# Substitutions in a nanobody against a helix-turn-helix protein

The target is a helix-turn-helix type 11 domain-containing protein from Clostridiaceae, and the sequence used may represent only one domain of it.

Target sequence: MSKIGISLKILNILLDENIHKTDEISEKVEIPKRIVRWYINGLLEAGMYIESFTGRYGGYVLKKEYCQNNVYKLLTSKSNIKNSAT

The site considered here includes the target's strand residues Glu51, Ser52, Phe53 and Val61. Loops contribute Asp16 to Ile19, Lys21, Tyr49, Thr54 to Gly58 and Lys63, while Tyr66 lies in a helix.

The binder was a 119-residue nanobody, a single antibody domain whose framework carries the variable loops CDR1, CDR2 and CDR3.

Starting sequence: EVQLVESGGGLVQPGRSLTLSCAASGFTVSNYKHGWYRQAPGKQRELVAAIGNKGIAYADSVKGRFTISRDNAKNSIYLQMNSLRPEDTALYYCARFGPNGYYDDDAVWGQGTQVTVSS

Predicted complex (target, then binder):
């Protein structure tokens, strides 16, 4: 799966704005937990606002109202992972 | 010394409400993210609510029933628990996270306060 595909799959998991554990994301996307953090950082750099809760029992939450990216707003009504052109 | 002290737990009937308090000392609560965790007998500890300067988050199992809040003047964090169910029975912990969640950090934990929801 491409880097963009993995990123969109993680974003899709986070769209409900609930807390999602790192183990849950790792299992659903089929990547190591260490690599999940790398993709989260890439989403942050792309203008997504994701808070992390560190530690063994932690996880991630997306906060839509703080996202800075119009592409994000166009994508948030979809459950599919895809490449976006704009 | 950094400390978190929870209070407000107890035995309540299903459908009732309870407010947990977390008094912080040795640091300013507004400088950190905080959370409420719970651990039921035989289960792993889980994060149920979190608060920081950029907002609030809940686990799906408590969303709409629990409300986390912060009082910076009292240096305290609260959990309002409404519509309590027997499955909410657990030891509830207040925790402080670091200002940066990129790497795994040790949370600072309180000792916990027991909430028991039973007839």
């Amino acid at each position: 799966m491409s880097k963009i595909g993995i990123s969109l799959k993680i974003l899709n998991i986070l769209l409900d704005e609930n807390i999602h554990k790192t183990d849950e994301i790792s299992e659903k996307v089929e990547i190591p937990k260490r690599i999940v953090r790398w993709y989260i950082n890439g989403l942050l750099e792309a203008g997504m606002y994701i808070e992390s809760f560190t530690g063994r029992y932690g996880g991630y939450v997306l906060k839509k109202e703080y996202c800075q990216n119009n592409v994000y707003k166009l994508l948030t009504s979809k459950s599919n992972i895809k490449n976006s052109a704009t | 010394e950094v400390q978190l002290v929870e209070s407000g737990g107890g035995l309540v009937q299903p459908g009732r409400s309870l407010t947990l308090s977390c008094a912080a000392s040795g640091f300013t609560v507004s400088n950190y993210k905080h959370g409420w965790y719970r651990q039921a007998p035989g289960k792993q500890r889980e994060l149920v609510a979190a608060i920081g300067n950029k907002g609030i988050a809940y686990a799906d199992s408590v969303k709409g029933r629990f409300t986390i809040s912060r009082d910076n003047a009292k240096n305290s964090i609260y959990l309002q628990m409404n519509s309590l169910r027997p499955e909410d029975t657990a030891l509830y912990y207040c925790a402080r996270f670091g200002p940066n969640g990129y790497y795994d950090d040790d949370a600072v934990w309180g000792q916990g306060t027991q909430v028991t929801v039973s007839s």

Residues are numbered sequentially along each chain, without an antibody numbering scheme. All structures and binding outcomes here were computed, and none was measured. Each variant was made from the best design so far and compared with it.

## CDR2 and CDR3 in the starting nanobody

The first variant, Lys54Asp + Phe97Leu, ranked lower than the starting design. It reversed a charge in CDR2 and exchanged an aromatic side chain in CDR3 for an aliphatic one. The model could not place either nanobody reliably on the target, so contacts offered no explanation.

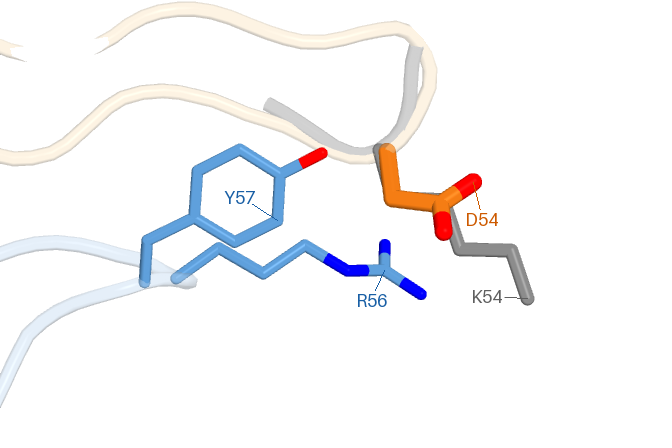
Binder Lys54Asp is shown near target Arg56 and Tyr57, with the old binder laid onto the new pose, the old side chain in gray, the new one in orange and target residues in blue. Each close-up shows one of several predicted models, with close polar atoms joined by dashes; the description keeps to bonds found in a majority of the models.

Lys54Tyr, made on its own, gave a poorer predicted binder than the start. A flexible, positively charged side chain became a bulky ring, but the binding arrangement remained uncertain and the cause could not be traced. The starting sequence was retained.

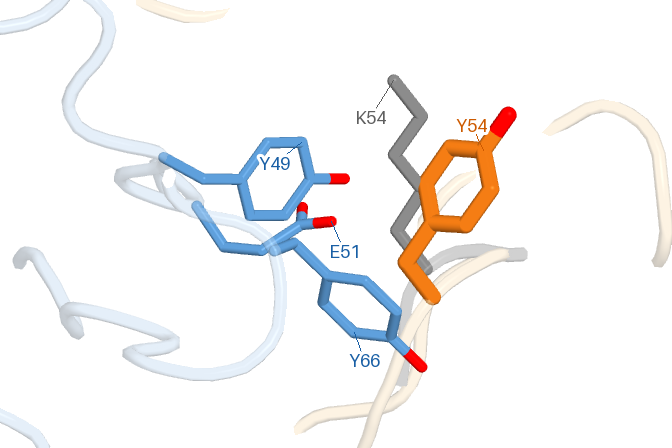
Binder Lys54Tyr is shown with target Tyr49, Glu51 and Tyr66.

With Tyr102Asp + Tyr103Asn in CDR3, the nanobody ranked higher and became the best design so far. It now had a defined position on the target, although the new residues made only glancing contact: Asp102 with target Ser52 and Thr54, and Asn103 with Thr54. Removing a large ring may have allowed the loop to settle, but neither substitution could be credited separately.

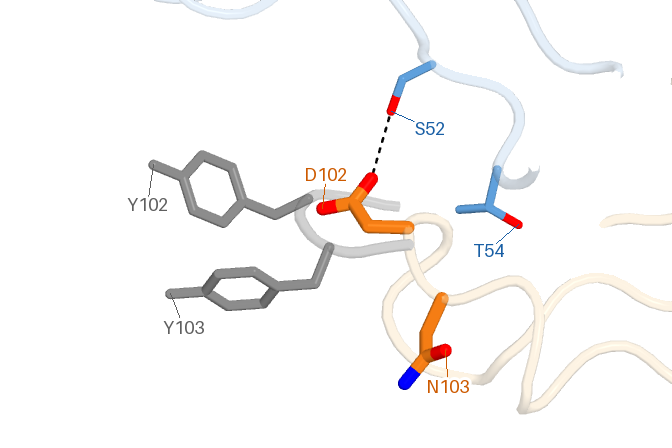
Binder Tyr102Asp + Tyr103Asn is shown beside target Ser52 and Thr54, with the old binder superimposed on the new pose.

## CDR2 along target Ile19, Tyr49 and Tyr66

Lys54Phe + Gly55Val ranked far worse and was discarded. Binder Lys54 had rested against target Tyr49 and Tyr66, with its backbone hydrogen-bonded to target Lys63, which binder Gly55 also brushed. After the change, the model no longer found a reliable arrangement. Glycine permits backbone angles that are difficult for valine, and phenylalanine is more rigid than lysine, so either substitution could have disturbed the loop.

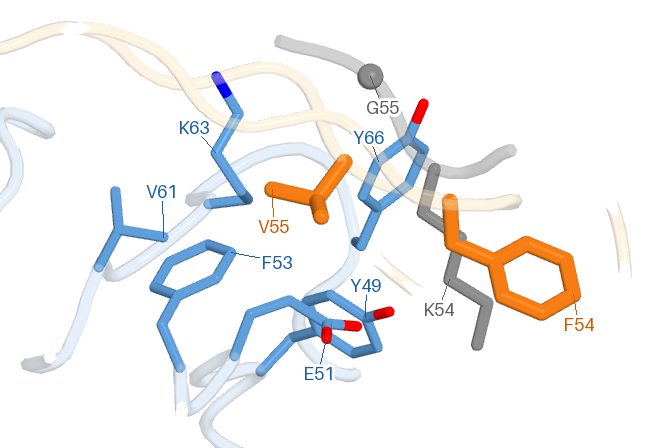
Binder Lys54Phe + Gly55Val is shown among target Tyr49, Glu51, Phe53, Val61, Lys63 and Tyr66.

Ile56Val + Ala59Ile made the modelled interaction stronger, and both substitutions were carried forward. Binder position 56 only grazed target Lys63 with either side chain. At position 59, alanine had scarcely reached target Ile19, whereas isoleucine packed against it. Bringing hydrophobic side chains together shields them from water, a plausible source of the gain, although Ala59Ile was not tested alone.

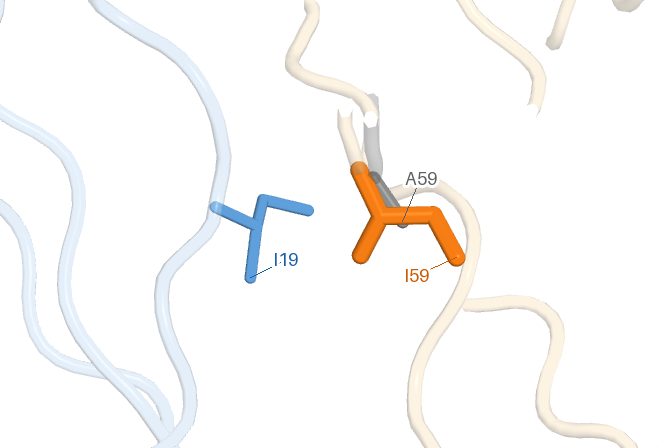
Binder Ala59Ile is shown next to target Ile19.

The Lys33Pro + Lys54Asn variant was far less likely to bind, by the model. In CDR1, Lys33 had lightly touched target Glu51, Ser52 and Phe53, while proline made no consistent contact. Binder Asn54 preserved the packing and backbone hydrogen bond of Lys54 and added a hydrogen bond to target Tyr49. Elsewhere, binder Trp109 came away from target Tyr57. Proline restricts the backbone and lacks an amide hydrogen, so it may have distorted the nanobody, but the effects of the two substitutions could not be separated.

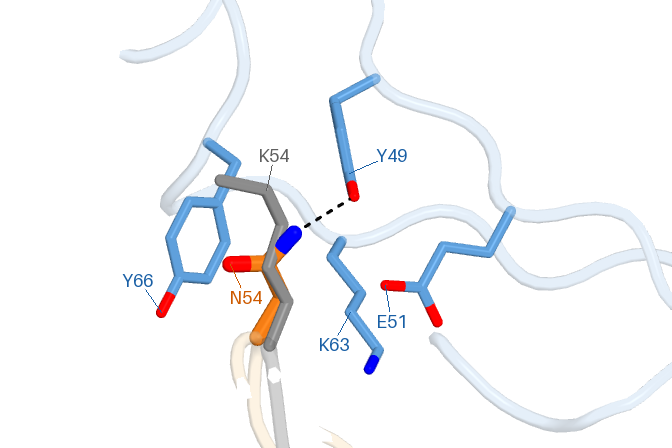
Binder Lys54Asn is shown with target Tyr49, Glu51, Lys63 and Tyr66.

Ile59Val left the ranking essentially unchanged. Valine is a carbon smaller than isoleucine but is similarly branched and hydrophobic, and it still lay against target Ile19. Either side chain apparently supplied enough nonpolar surface, and the best design so far kept Ile59.

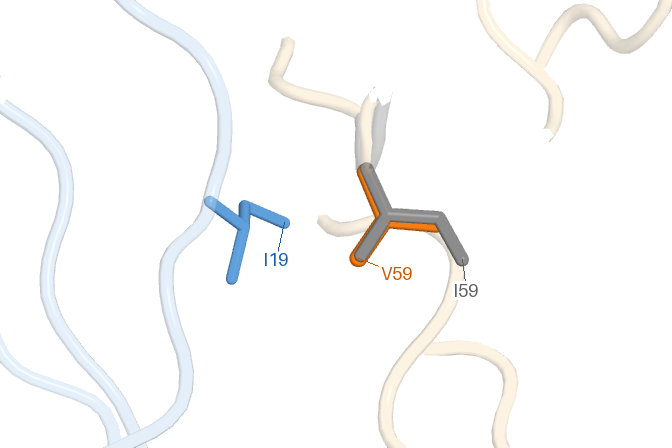
Binder Ile59Val is shown beside target Ile19.

## CDR3 and CDR2 around the target strands

Asp102Tyr, which restored the starting residue at this CDR3 position, gave a better predicted binder and was adopted. In the preceding design, Asp102 had come to form a salt bridge with target Arg37. Tyrosine instead packed against target Glu51 and Phe53, and its backbone hydrogen-bonded to that of target Thr54.

The rearrangement extended further. Binder Asp104 gained hydrogen bonds to the backbone of target Thr54 and Tyr57, and framework Gln44 settled against that same tyrosine, while binder Phe97 left target Phe53. The ring at 102 probably helped seat CDR3 along the target's strand and loop. This also hinted that Tyr103Asn had been the useful part of the earlier pair, though CDR2 had changed in the meantime.

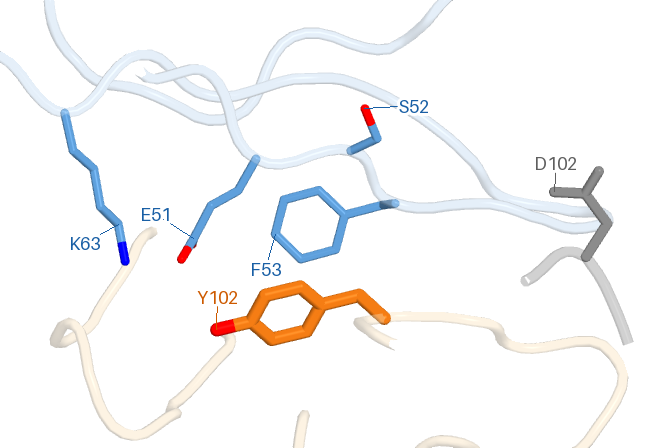
Binder Asp102Tyr is shown with target Glu51, Ser52, Phe53 and Lys63, with the old binder laid onto the new pose.

Lys54Thr ranked about level with the best design so far, and lysine stayed. Threonine maintained the packing against target Tyr49 and Tyr66 and the backbone hydrogen bond to target Lys63. It also added packing and hydrogen bonds with target Glu51 and Lys63. Polar groups must give up bonds to water before bonding to each other, which may be why the extra contacts brought no clear benefit. A positive charge at binder position 54 appeared dispensable.

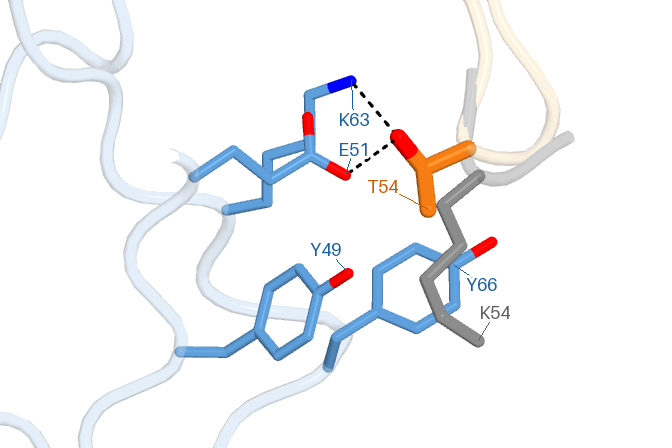
Binder Lys54Thr is shown among target Tyr49, Glu51, Lys63 and Tyr66.

With Ala57Tyr in CDR2, the modelled interaction got weaker. Alanine had fitted against target Ile19 and Val61. Tyrosine kept those contacts and also reached target Phe53 and Lys63, but the backbone of binder Lys54 lost its hydrogen bond to target Lys63. The ring may have been too large to fit without shifting the neighbouring backbone.

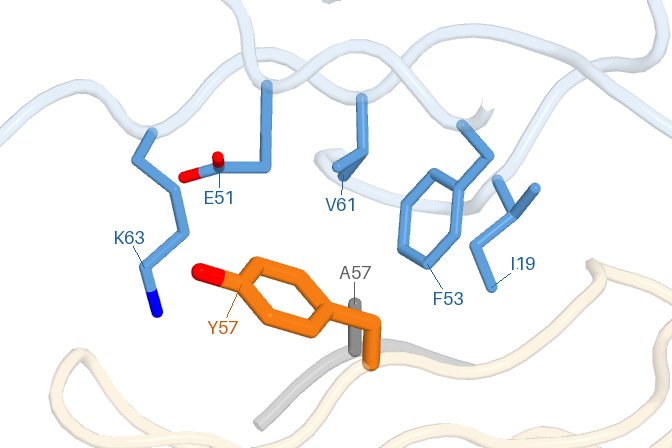
Binder Ala57Tyr is shown with target Ile19, Glu51, Phe53, Val61 and Lys63.

Tyr102His produced a far poorer predicted binder. Where tyrosine had engaged target Glu51, Phe53 and Thr54, histidine held no lasting contact. Binder Asp104 lost its hydrogen bonds to target Thr54 and Tyr57, binder Gln44 left that tyrosine, and binder Phe97 returned to target Phe53. This undid much of the rearrangement seen with Asp102Tyr, suggesting that a smaller, more polar ring could not hold CDR3 in place.

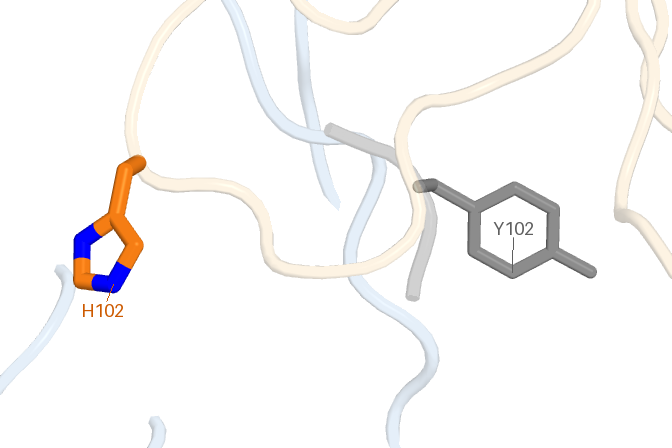
Binder Tyr102His is shown with the old binder superimposed on the new pose and no target residue near enough to draw.

## CDR2 between target Ile19 and Lys63

Val56Gln made no appreciable difference to the ranking, so valine was retained. Both side chains only skimmed target Lys63. That a longer, polar residue could replace a hydrophobic one suggested that this side chain contributed little to the interface.

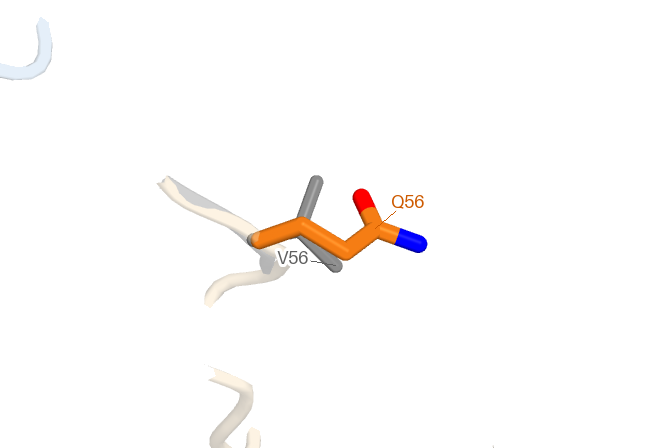
Binder Val56Gln is shown without target residues, as none is close enough to draw.

After Ile59Trp, the nanobody ranked far lower. Isoleucine had packed against target Ile19, but tryptophan lay against target Lys21 instead, and binder Trp109 lost contact with target Tyr57. Since valine had been tolerated, the likely problem was size and shape: the broad indole ring seemed unable to occupy the space that suited a branched aliphatic side chain.

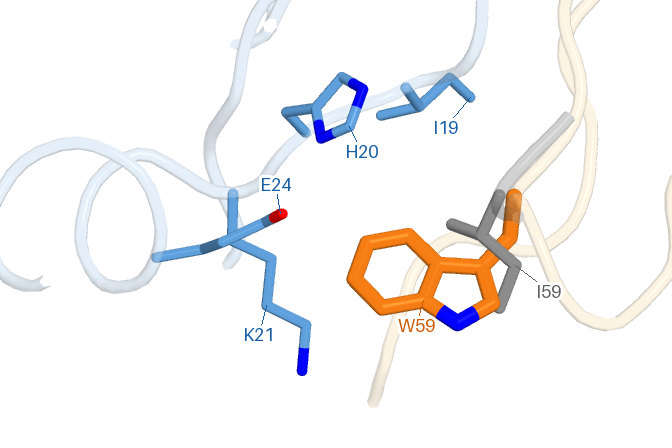
Binder Ile59Trp is shown near target Ile19, His20, Lys21 and Glu24.

Lys54Tyr, now made in the best design so far, left the modelled interaction much weaker. Like lysine, tyrosine rested against target Tyr49 and Tyr66 and kept the backbone hydrogen bond to target Lys63. Binder Trp109 again parted from target Tyr57, but the local contacts did not explain so large a drop.

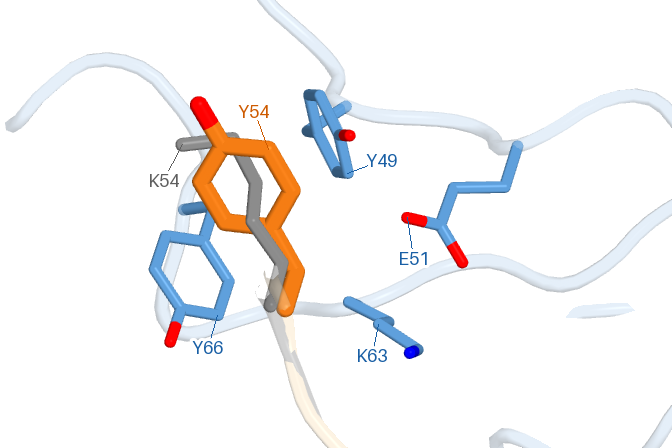
Binder Lys54Tyr is shown beside target Tyr49, Glu51, Lys63 and Tyr66.

Ala57Ser made the nanobody more likely to bind, by the model, and this variant became the best design so far. Serine preserved alanine's packing against target Ile19 and Val61 and added a hydrogen bond to target Lys63. Its hydroxyl probably offered the lysine a partner without the crowding suspected for tyrosine. Binder Trp109 lost its contact with target Tyr57 here too, so that loss alone was unlikely to account for the earlier large drops.

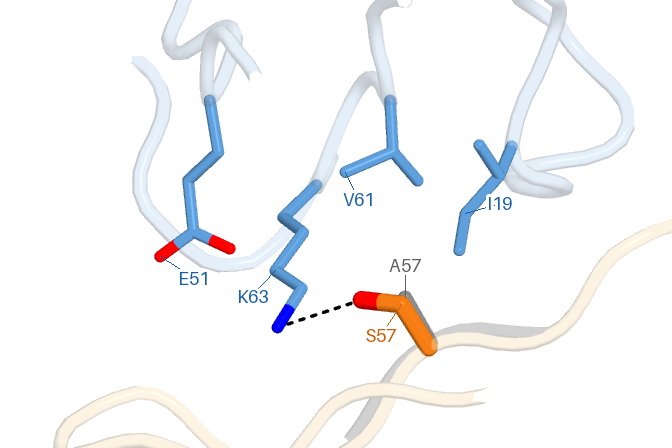
Binder Ala57Ser is shown with target Ile19, Glu51, Val61 and Lys63.

Lys54Leu ranked worse and was not kept. Leucine still packed against target Tyr49 and Tyr66, but the backbone hydrogen bond to target Lys63 moved from binder position 54 to Val56. The switch suggested a shift in CDR2, for which a more hydrophobic side chain did not compensate.

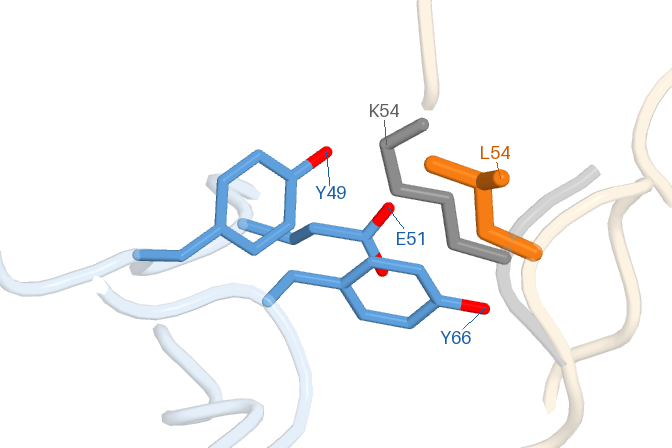
Binder Lys54Leu is shown near target Tyr49, Glu51 and Tyr66.

## Backbone contacts with the target loops

Tyr58Asn + Asp104Ser gave a far poorer predicted binder, one that the model could no longer place with confidence. In CDR2, Tyr58 had shared a backbone hydrogen bond with target Ile19. In CDR3, Asp104 had paired backbones with target Thr54, packed against target Gly55 and hydrogen-bonded to the backbone of target Arg56 and Tyr57. A carboxylate is well suited to accepting bonds from successive backbone amides, which the shorter, neutral serine would struggle to match. Losing the ring at binder position 58 may also have mattered, and the variant did not distinguish these causes.

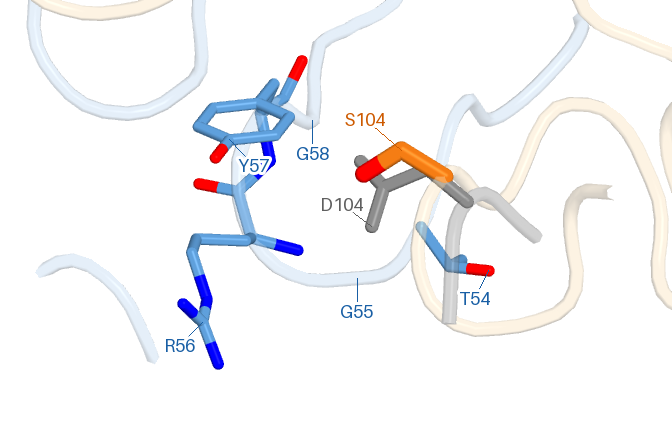
Binder Asp104Ser is shown along target Thr54 to Gly58, with the variant laid onto the earlier design's pose.

Ser57Asn + Tyr58Phe ranked lower than the best design so far. Binder Phe58 kept the backbone pairing with target Ile19. Asn57 still contacted target Ile19 and hydrogen-bonded to target Lys63, but it packed against target Phe53 in place of Val61. The backbone hydrogen bond to target Lys63 again passed from binder position 54 to Val56. As with Ala57Tyr, a larger residue at 57 may have displaced the loop, although removal of the Tyr58 hydroxyl could have contributed.

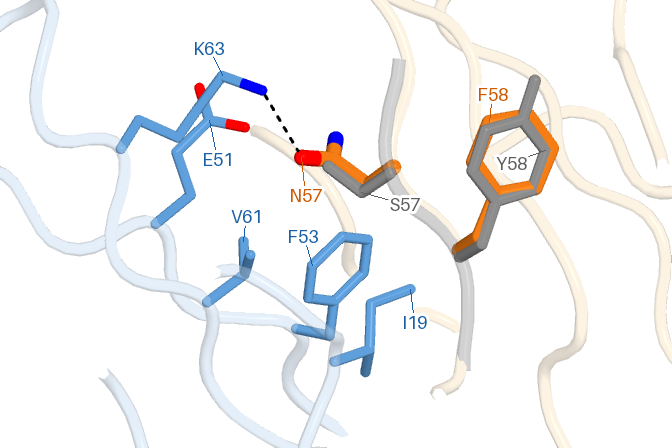
Binder Ser57Asn + Tyr58Phe is shown with target Ile19, Glu51, Phe53, Val61 and Lys63.

## The interface as a whole

The best design overall carried Ile56Val + Ala57Ser + Ala59Ile + Tyr103Asn, with position 102 back at its original tyrosine. It ranked far higher than the start, and its interface was predicted with confidence.

Final sequence: EVQLVESGGGLVQPGRSLTLSCAASGFTVSNYKHGWYRQAPGKQRELVAAIGNKGVSYIDSVKGRFTISRDNAKNSIYLQMNSLRPEDTALYYCARFGPNGYNDDDAVWGQGTQVTVSS

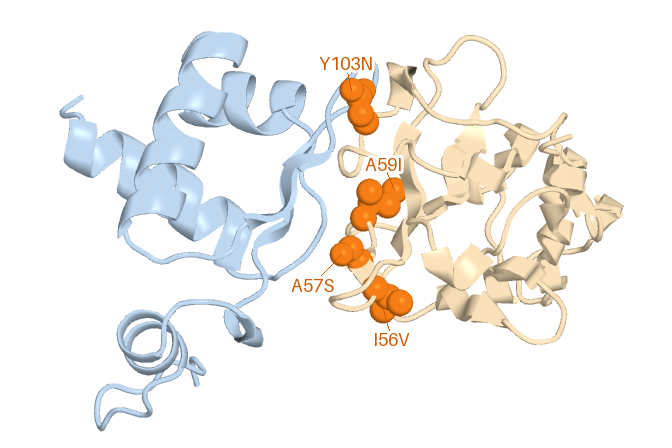
The whole final complex is shown with the target in pale blue, the binder in pale orange and side chains that differ from the start as orange spheres.

The framework supplied a substantial part of this interface. Binder Tyr37, Gln44 and Arg45 gathered against target Tyr57, binder Leu47 lay on target Ile19 and Phe53, and binder Glu46 formed a salt bridge with target Lys21. The binder's Asp60 and its own Lys63 hydrogen-bonded to target Asn18, although Asp60 also sat near the like charge of target Asp16. These positions were never varied, so their preferences remained untested.

In CDR3, the predictions favored tyrosine at 102, lying against target Glu51 and Phe53, over aspartate or histidine. They also supported keeping Asn103, and Asp104 for its hydrogen bonds to the target loop, though both were changed only in paired substitutions.

In CDR2, the predictions favored a small hydrogen-bonding serine at 57 beside target Lys63, and isoleucine or valine at 59 against target Ile19. Lysine or threonine suited position 54, next to target Tyr49 and Tyr66, while position 56 was permissive and Tyr58 contributed through its backbone. They argued against leucine at 54 and against aromatic rings at 54, 57 or 59. Overall, the predictions favored side chains that fitted the available space while preserving the backbone hydrogen bonds between binder and target.